# Side-chain variation in a minibinder against a DUF985 domain-containing protein

The target was a DUF985 domain-containing protein. Its binding site brought together strands and loops from both ends of the sequence, forming a surface rich in proline and phenylalanine.

Target sequence: MTALTAQDVIAQLGLQPHPEGGHFRETFRDERRTPDGRSVSTAIYFLLAAGEASHWHRVDATEIWHWHAGAPLELRIALNDAGPIETRILSPDIVRGEEPQCVVPHGAWQAARSLGDWTLVGCTVAPGFEFAGFELAAPGWSPG

Starting minibinder, 63 residues: MDELFNQLTPEQKEFVREMRAHFKKNGKPFDMQEFIEFVQEMEKEGILSGLSIAELVILAKAQ

Backbone model:
Amino acid sequence: MTALTAQDVIAQLGLQPHPEGGHFRETFRDERRTPDGRSVSTAIYFLLAAGEASHWHRVDATEIWHWHAGAPLELRIALNDAGPIETRILSPDIVRGEEPQCVVPHGAWQAARSLGDWTLVGCTVAPGFEFAGFELAAPGWSPG
Amino acid sequence: MDELFNQLTPEQKEFVREMRAHFKKNGKPFDMQEFIEFVQEMEKEGILSGLSIAELVILAKAQ
Repeated sequence: MTALTAQDVIAQLGLQPHPEGGHFRETFRDERRTPDGRSVSTAIYFLLAAGEASHWHRVDATEIWHWHAGAPLELRIALNDAGPIETRILSPDIVRGEEPQCVVPHGAWQAARSLGDWTLVGCTVAPGFEFAGFELAAPGWSPG
Repeated sequence: MDELFNQLTPEQKEFVREMRAHFKKNGKPFDMQEFIEFVQEMEKEGILSGLSIAELVILAKAQ
């Protein structure tokens, strides 16, 4: 019996590279619209392998990360450019006080990495993700 | 602020202008998949060198 690799998961789920790092595929885009014409919600699969990072980025909507499989994930959040940085661990280990989901507030900086060989999460965004609302920080930048 | 655009090579400038104009002509929001396709085409044509993805996101949104 062979353990699943990051590449196995990427192939099985049809994931492609994401500009922030890792691999993703949009699985849902709600046909219902806000009054301004924006989808009311979207969802993706998102995978981070060992040595990859979801680089510091922010979106103009609420994002929720949902742990699905693999290793625990470290999610870092900063409400402002100056920080402070809060660190959350996403995993199924609720007995140790870790949670399988985490809310990133509208407009907050976020970054992530897997704490093992790979982590698969779902990411939901409401109102739905739009490229115009996506900001990726310059290489090497971090809150602080 | 367009300082990043001014530092581009002529070939890079032309491609960024094309990217920015693409959605104004079509009247729909520029989406992530279309951004990814522009980046892949720049890479294929050998004109991506010296630009980070973060810089390209900035360039795509500046308008």

In the starting complex, the binder's third and fourth helices covered target Pro19, Phe24, Phe129, Phe131, Phe134 and Leu136, while the loop preceding the third helix met target Phe131. Each candidate was made from, and compared with, the best design so far, termed the template. All structures and binding outcomes were predicted computationally, and none was measured.

## 1. Ile53Trp and Val57Met

Two mutations enlarged residues of the binder's fourth helix, where Ile53 had touched target Pro19 and Leu136, and Val57 target Phe131 and Phe134. Predicted affinity was essentially unchanged, and the template was retained. Trp53 kept only target Pro19, whereas Met57 added target Pro19 and Leu136 to the valine's contacts, so the flexible methionine may have made up for lost packing.

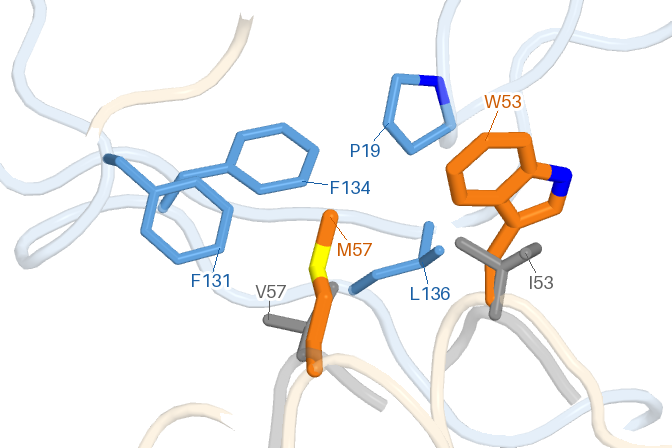
Ile53Trp and Val57Met, with old side chains in gray, new ones in orange, and target Pro19, Phe131, Phe134 and Leu136 in blue. In every panel, a dashed line is a polar contact in that particular model; the text counts only contacts that most of the models share.

## 2. Asp31Lys and Ile36Pro

Binder Asp31, in the loop, had grazed target Phe131, and Ile36, in the third helix, had rested on target Pro19 and Phe24. The candidate ranked lower and could not be placed reliably on the target. Proline lacks the amide hydrogen needed for helical hydrogen bonding and may have distorted the helix, although the charge reversal could also have contributed.

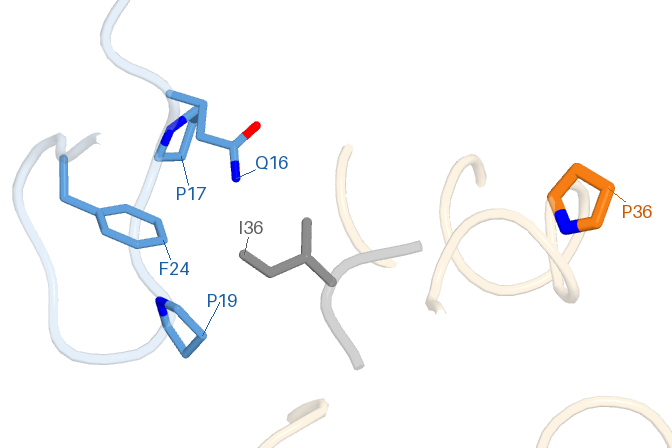
Ile36Pro overlaid on the template's pose, with target Gln16, Pro17, Pro19 and Phe24.

## 3. Phe30Val and Val57Tyr

Binder Phe30 and Val57 had both packed against target Phe131, with Val57 also meeting target Phe134. Shrinking the first and enlarging the second was predicted to diminish binding greatly. No dependable complex emerged. Tyrosine may have been too bulky and rigid for this space, but its effect was not separated from that of the loop mutation.

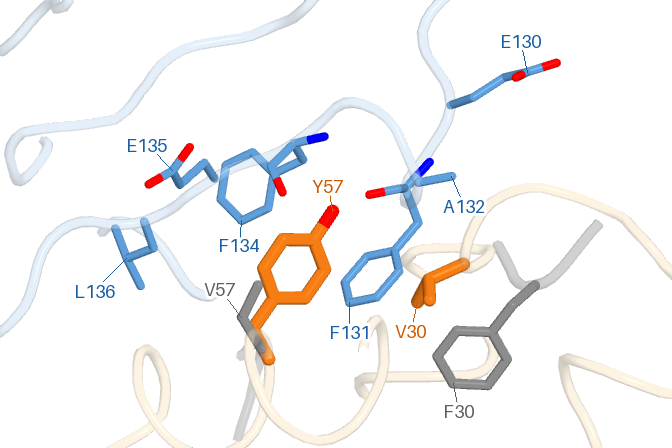
Phe30Val and Val57Tyr overlaid on the template's pose, near target Phe131, Phe134 and Leu136.

## 4. Ile53Leu

Binder Ile53, which lay against target Pro19 and Leu136, was exchanged for its isomer. The candidate ranked far higher and became the template.

Leu53 packed against target Pro17 and Pro19, and distant contacts shifted too. Binder Pro29 took over from Phe30 in packing against target Phe131, Phe30 met target Arg29 and Glu130, and binder Phe35 and Ile36 left target Pro19. Moving the side-chain branch one carbon outward probably let the binder settle differently, and leucine's greater helix propensity may have helped.

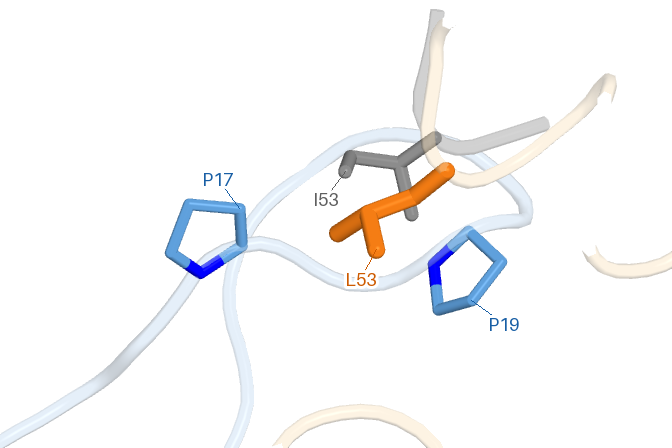
Ile53Leu beside target Pro17 and Pro19, with the earlier binder overlaid on the new pose.

## 5. Ala54Gly

This mutation removed a methyl group from the binder's fourth helix, where Ala54 had only brushed target Pro19 and Leu136. Predicted affinity was much lower. Gly54 formed a backbone hydrogen bond with target Pro19 and Leu53 reached target His18, but the loop's new packing disappeared as binder Phe30 returned to target Phe131. In this template, the closer approach of the helix may have come at the loop's expense.

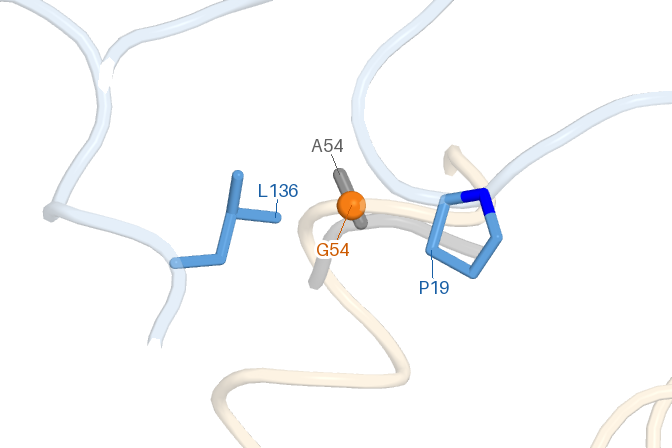
Ala54Gly with target Pro19 and Leu136.

## 6. Lys28Leu

Binder Lys28, a loop residue without a persistent target contact, was made hydrophobic. The candidate underperformed severely in silico, and its position on the target was uncertain. The template's contacts did not explain this result.

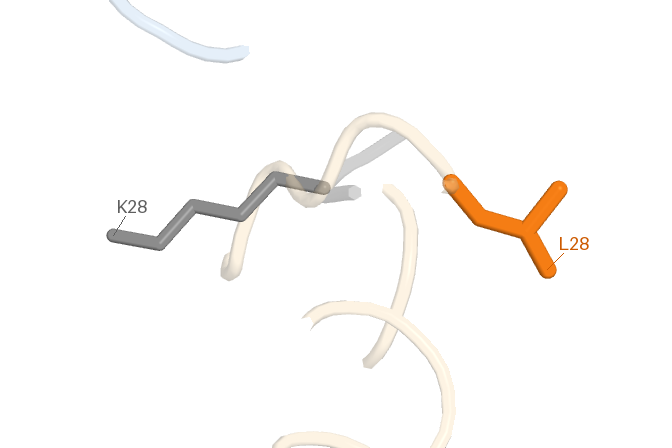
Lys28Leu overlaid on the template's pose, with no target residue near enough to be drawn.

## 7. Asp31Tyr and Ala54Val

In the template, binder Asp31 formed a salt bridge with target Arg29 while lying near the like-charged target Glu26, and Ala54 lightly touched target Pro19 and Leu136. The double mutant ranked far lower, with no well-defined binding mode. Loss of the salt bridge, the bulk of tyrosine or crowding by the branched valine could each have been responsible.

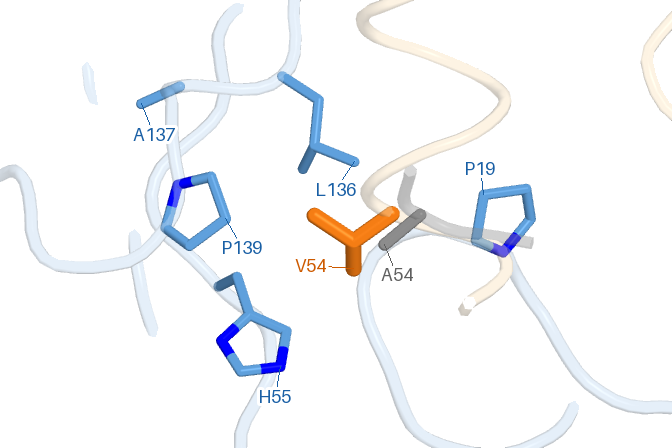
Ala54Val among target Pro19, His55, Leu136, Ala137 and Pro139.

## 8. Met32Ile and Leu53Ile

Binder Met32 had nestled among target His18, Pro19, Phe24, Phe129, Phe131 and Phe134, while Leu53 covered target Pro17 and Pro19. Placing isoleucine at both positions was predicted to diminish binding sharply, and no reliable complex was obtained. Reversing Ile53Leu was probably costly in itself. The shorter, stiffer Ile32 may also have fitted the aromatic pocket poorly, but this candidate could not establish that.

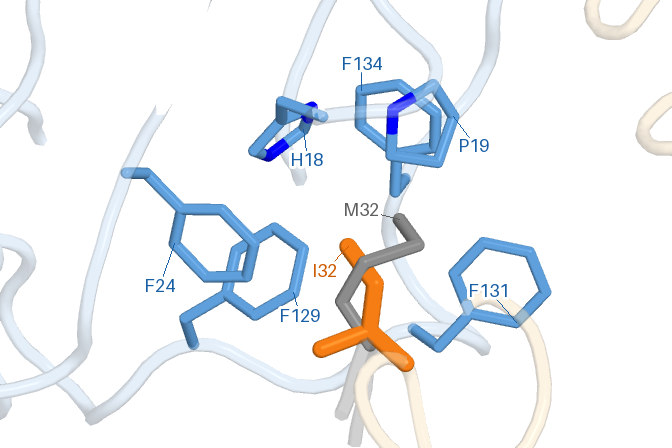
Met32Ile amid target His18, Pro19, Phe24, Phe129, Phe131 and Phe134.

## 9. Leu53Tyr and Lys61Ile

Besides Leu53, which lay on target Pro17 and Pro19, this candidate replaced binder Lys61, which touched target Phe131 and hydrogen-bonded to the backbone of target Phe131, Ala132 and Phe134. Predicted affinity was far lower, and the interface was left unresolved. An isoleucine side chain cannot donate hydrogen bonds, so a polar anchor was presumably lost, and tyrosine may have been oversized for the prolines.

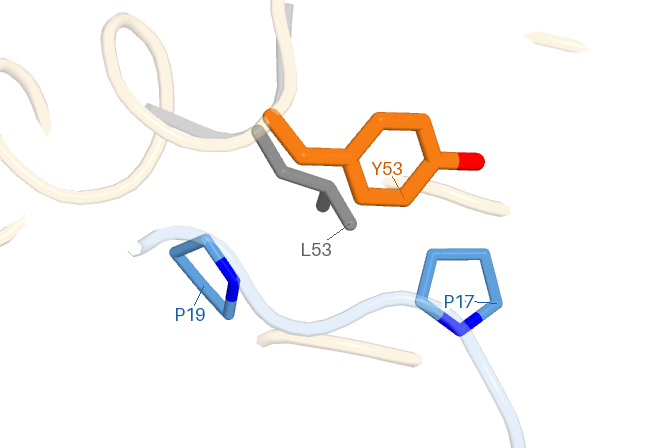
Leu53Tyr overlaid on the template's pose, beside target Pro17 and Pro19.

## 10. Phe30Lys and Ala54Gly

Binder Phe30 had leaned on target Arg29 and Glu130 and shared a backbone hydrogen bond with target Phe131, while Ala54 skimmed target Pro19 and Leu136. The pair of mutations was predicted to boost binding, and both entered the template.

Lys30 preserved the backbone bond without the ring's packing. Gly54 remained in marginal contact, lacking the hydrogen bond seen in candidate 5. Since Ala54Gly alone had ranked far lower, the gain appeared to depend on Lys30, by itself or in combination. A positive charge may have suited the neighbourhood of target Glu130, although no salt bridge was modelled.

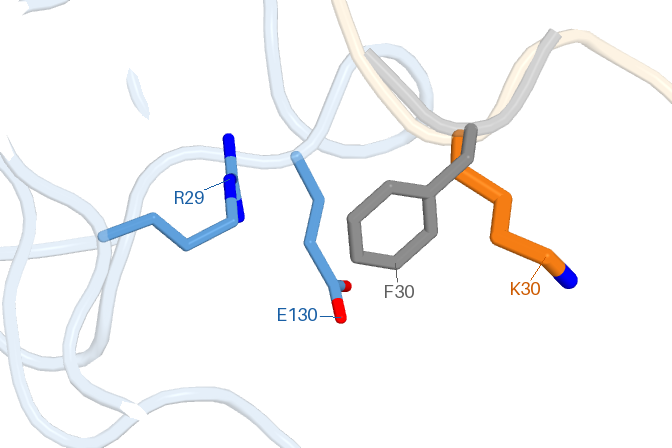
Phe30Lys with target Arg29 and Glu130.

## 11. Gly54Val

Binder Gly54, in only glancing contact with target Pro19 and Leu136, was given a branched side chain. This candidate ranked far below the template and found no consistent placement. The position probably had little room despite its sparse contacts, a reading that also fitted the valine in candidate 7.

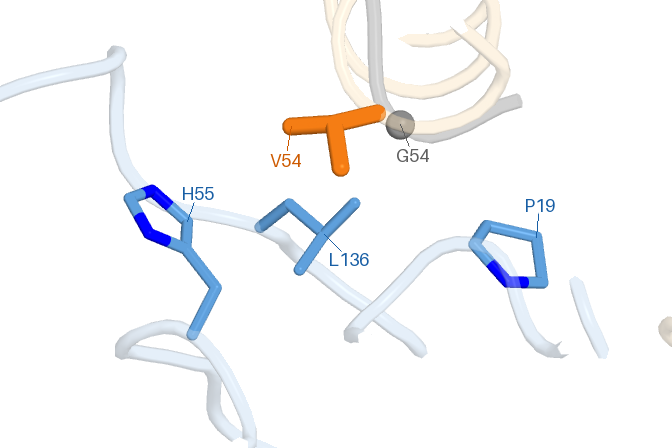
Gly54Val with target Pro19, His55 and Leu136.

## 12. Phe35Val and Leu53Pro

Both interface helices were altered, at binder Phe35, which met target Phe131, and at Leu53, which met target Pro17 and Pro19. In silico, the candidate underperformed by a wide margin, yielding no trustworthy arrangement of the two chains. Valine probably could not replace the aromatic packing, and proline lacked leucine's reach, but their shares were unknown.

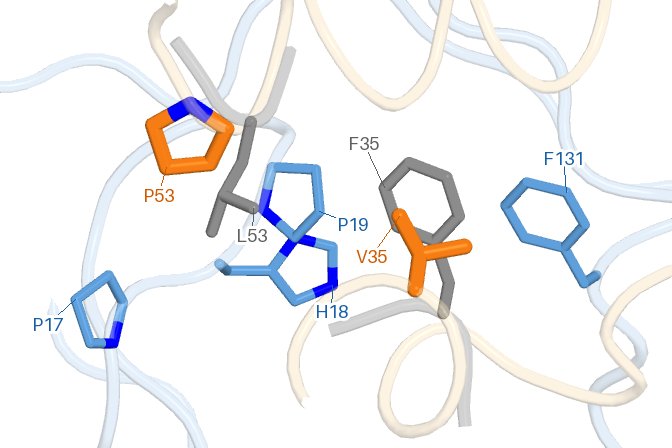
Phe35Val and Leu53Pro with target Pro17, His18, Pro19 and Phe131.

## 13. Asp31Pro

Binder Asp31 still lay near the negative charge of target Glu26, but in this template had no salt bridge to target Arg29. Its replacement by proline gave much lower predicted affinity and an uncertain binding mode. Any relief of repulsion was apparently outweighed, perhaps because proline constrained the backbone between the hydrogen-bonded Lys30 and the closely packed Met32 of the binder.

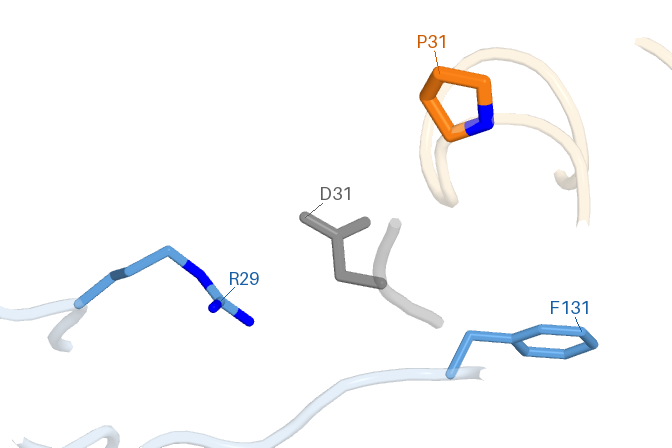
Asp31Pro overlaid on the template's pose, near target Arg29 and Phe131.

## 14. Val57Ile and Lys61Trp

Binder Val57 had sat against target Pro19, Phe131 and Phe134, one helical turn from Lys61 and its hydrogen bonds to the target backbone. Enlarging both was predicted to diminish binding markedly. The complex could not be modelled with confidence. Tryptophan was unlikely to reproduce the bonding of lysine's ammonium group, and isoleucine may have added crowding.

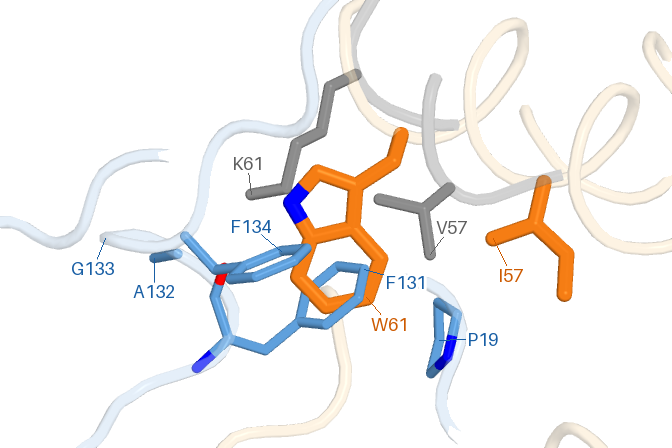
Val57Ile and Lys61Trp overlaid on the template's pose, with target Pro19 and Phe131 to Phe134.

## 15. Phe35Val and Leu53Ile

Side chains branched at the β-carbon replaced binder Phe35, a partner of target Phe131, and Leu53, a partner of target Pro17 and Pro19. The candidate ranked far lower and had no settled orientation on the target. This agreed with the earlier preference for leucine over isoleucine, leaving the separate cost of removing the aromatic ring undetermined.

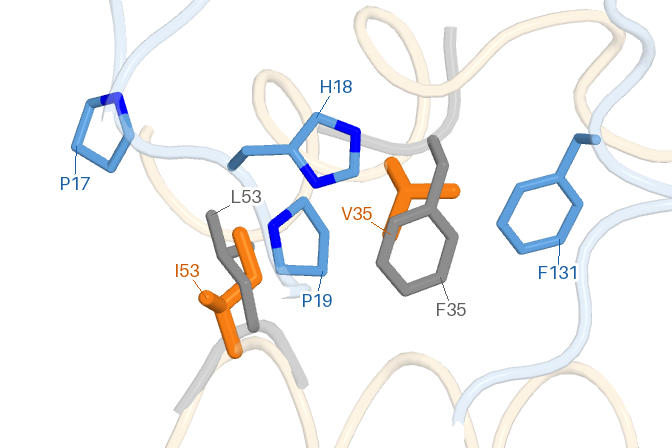
Phe35Val and Leu53Ile with target Pro17, His18, Pro19 and Phe131.

## 16. Lys28Leu and Asp31Thr

Two charges were removed from the binder's loop, where Lys28 had no lasting target contact and Asp31 lay near target Glu26. The candidate outperformed the template in silico and replaced it.

Leu28 packed against target Phe131 and Ala132, and Thr31 against target Arg29. Threonine plausibly relieved the charge repulsion without proline's backbone constraint. Because Lys28Leu alone had ranked far lower on an earlier template, its packing here may have depended on Thr31 or on the intervening mutations at binder positions 30 and 54.

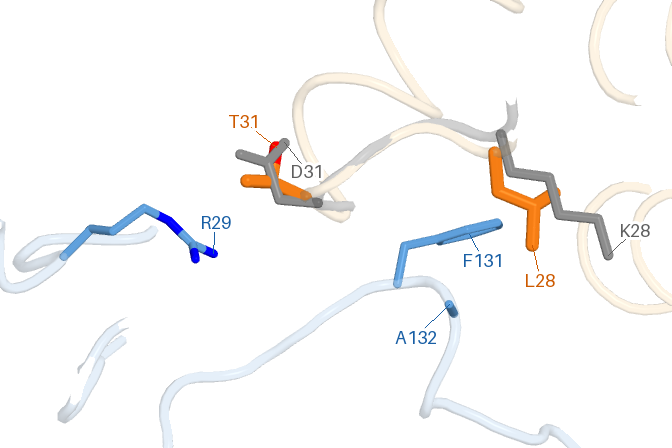
Lys28Leu and Asp31Thr with target Arg29, Phe131 and Ala132.

## 17. Leu53Phe and Lys61Gly

Binder Leu53, on target Pro17 and Pro19, became aromatic, and Lys61 lost the side chain that bonded to the backbone of target Phe131, Ala132 and Phe134. Predicted affinity was lower. Phe53 retained only target Pro19, and Gly61 made no sustained contact. Either loss could have mattered, as could glycine's tendency to loosen a helix.

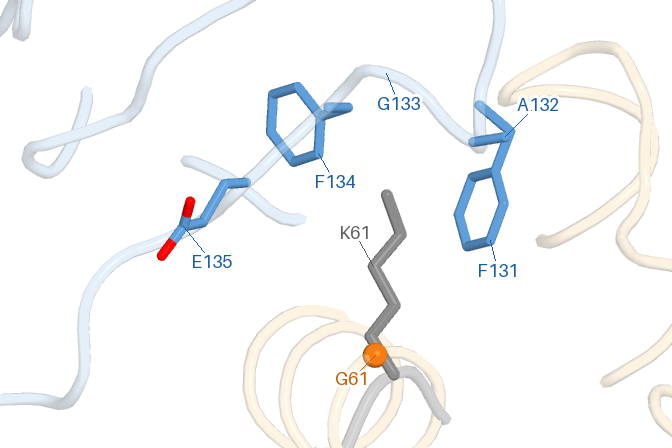
Lys61Gly beside target Phe131 to Glu135.

## Predicted preferences of the target

Candidate 16 was the best design overall. It carried Lys28Leu, Phe30Lys, Asp31Thr, Ile53Leu and Ala54Gly, ranked far higher than the starting design, and had a confidently modelled interface.

Final sequence: MDELFNQLTPEQKEFVREMRAHFKKNGLPKTMQEFIEFVQEMEKEGILSGLSLGELVILAKAQ

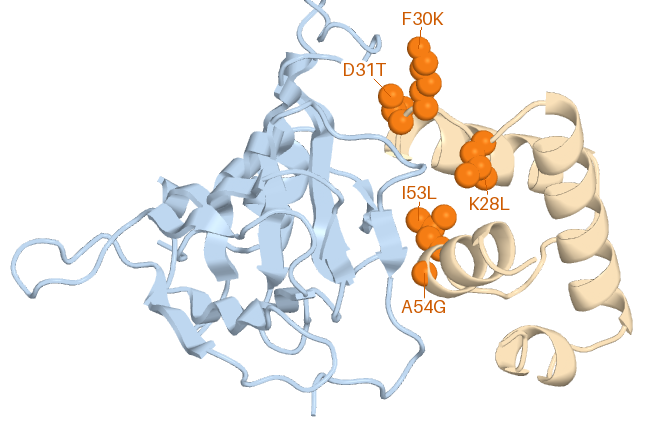
The whole final complex, with the target in pale blue, the binder in pale orange and side chains differing from the start as orange spheres.

The predictions favored a closely fitted hydrophobic centre. The clearest preference was for leucine at binder position 53, against target Pro17 and Pro19. Binder Met32, Phe35, Ile36 and Val57 covered the target's phenylalanines, and Ile58 met target Leu136, although none of these was varied alone. At the margins, binder Gln33 hydrogen-bonded to target Gln16, and Lys61 offered a long, flexible donor to the target backbone.

In the binder's loop, the favored combination placed Leu28 and Pro29 on target Phe131, kept the backbone of Lys30 bonded to that residue, and set a neutral Thr31 against target Arg29. Binder Leu28 and Gly54 were favored only alongside other mutations. The predictions argued against anything larger than alanine at binder position 54, judging from valine, and against proline at 31. Less certainly, since the evidence came from paired mutations, they also disfavored proline in the interface helices, aromatic residues at 53 or 57, a smaller side chain at 35, and the loss of Lys61.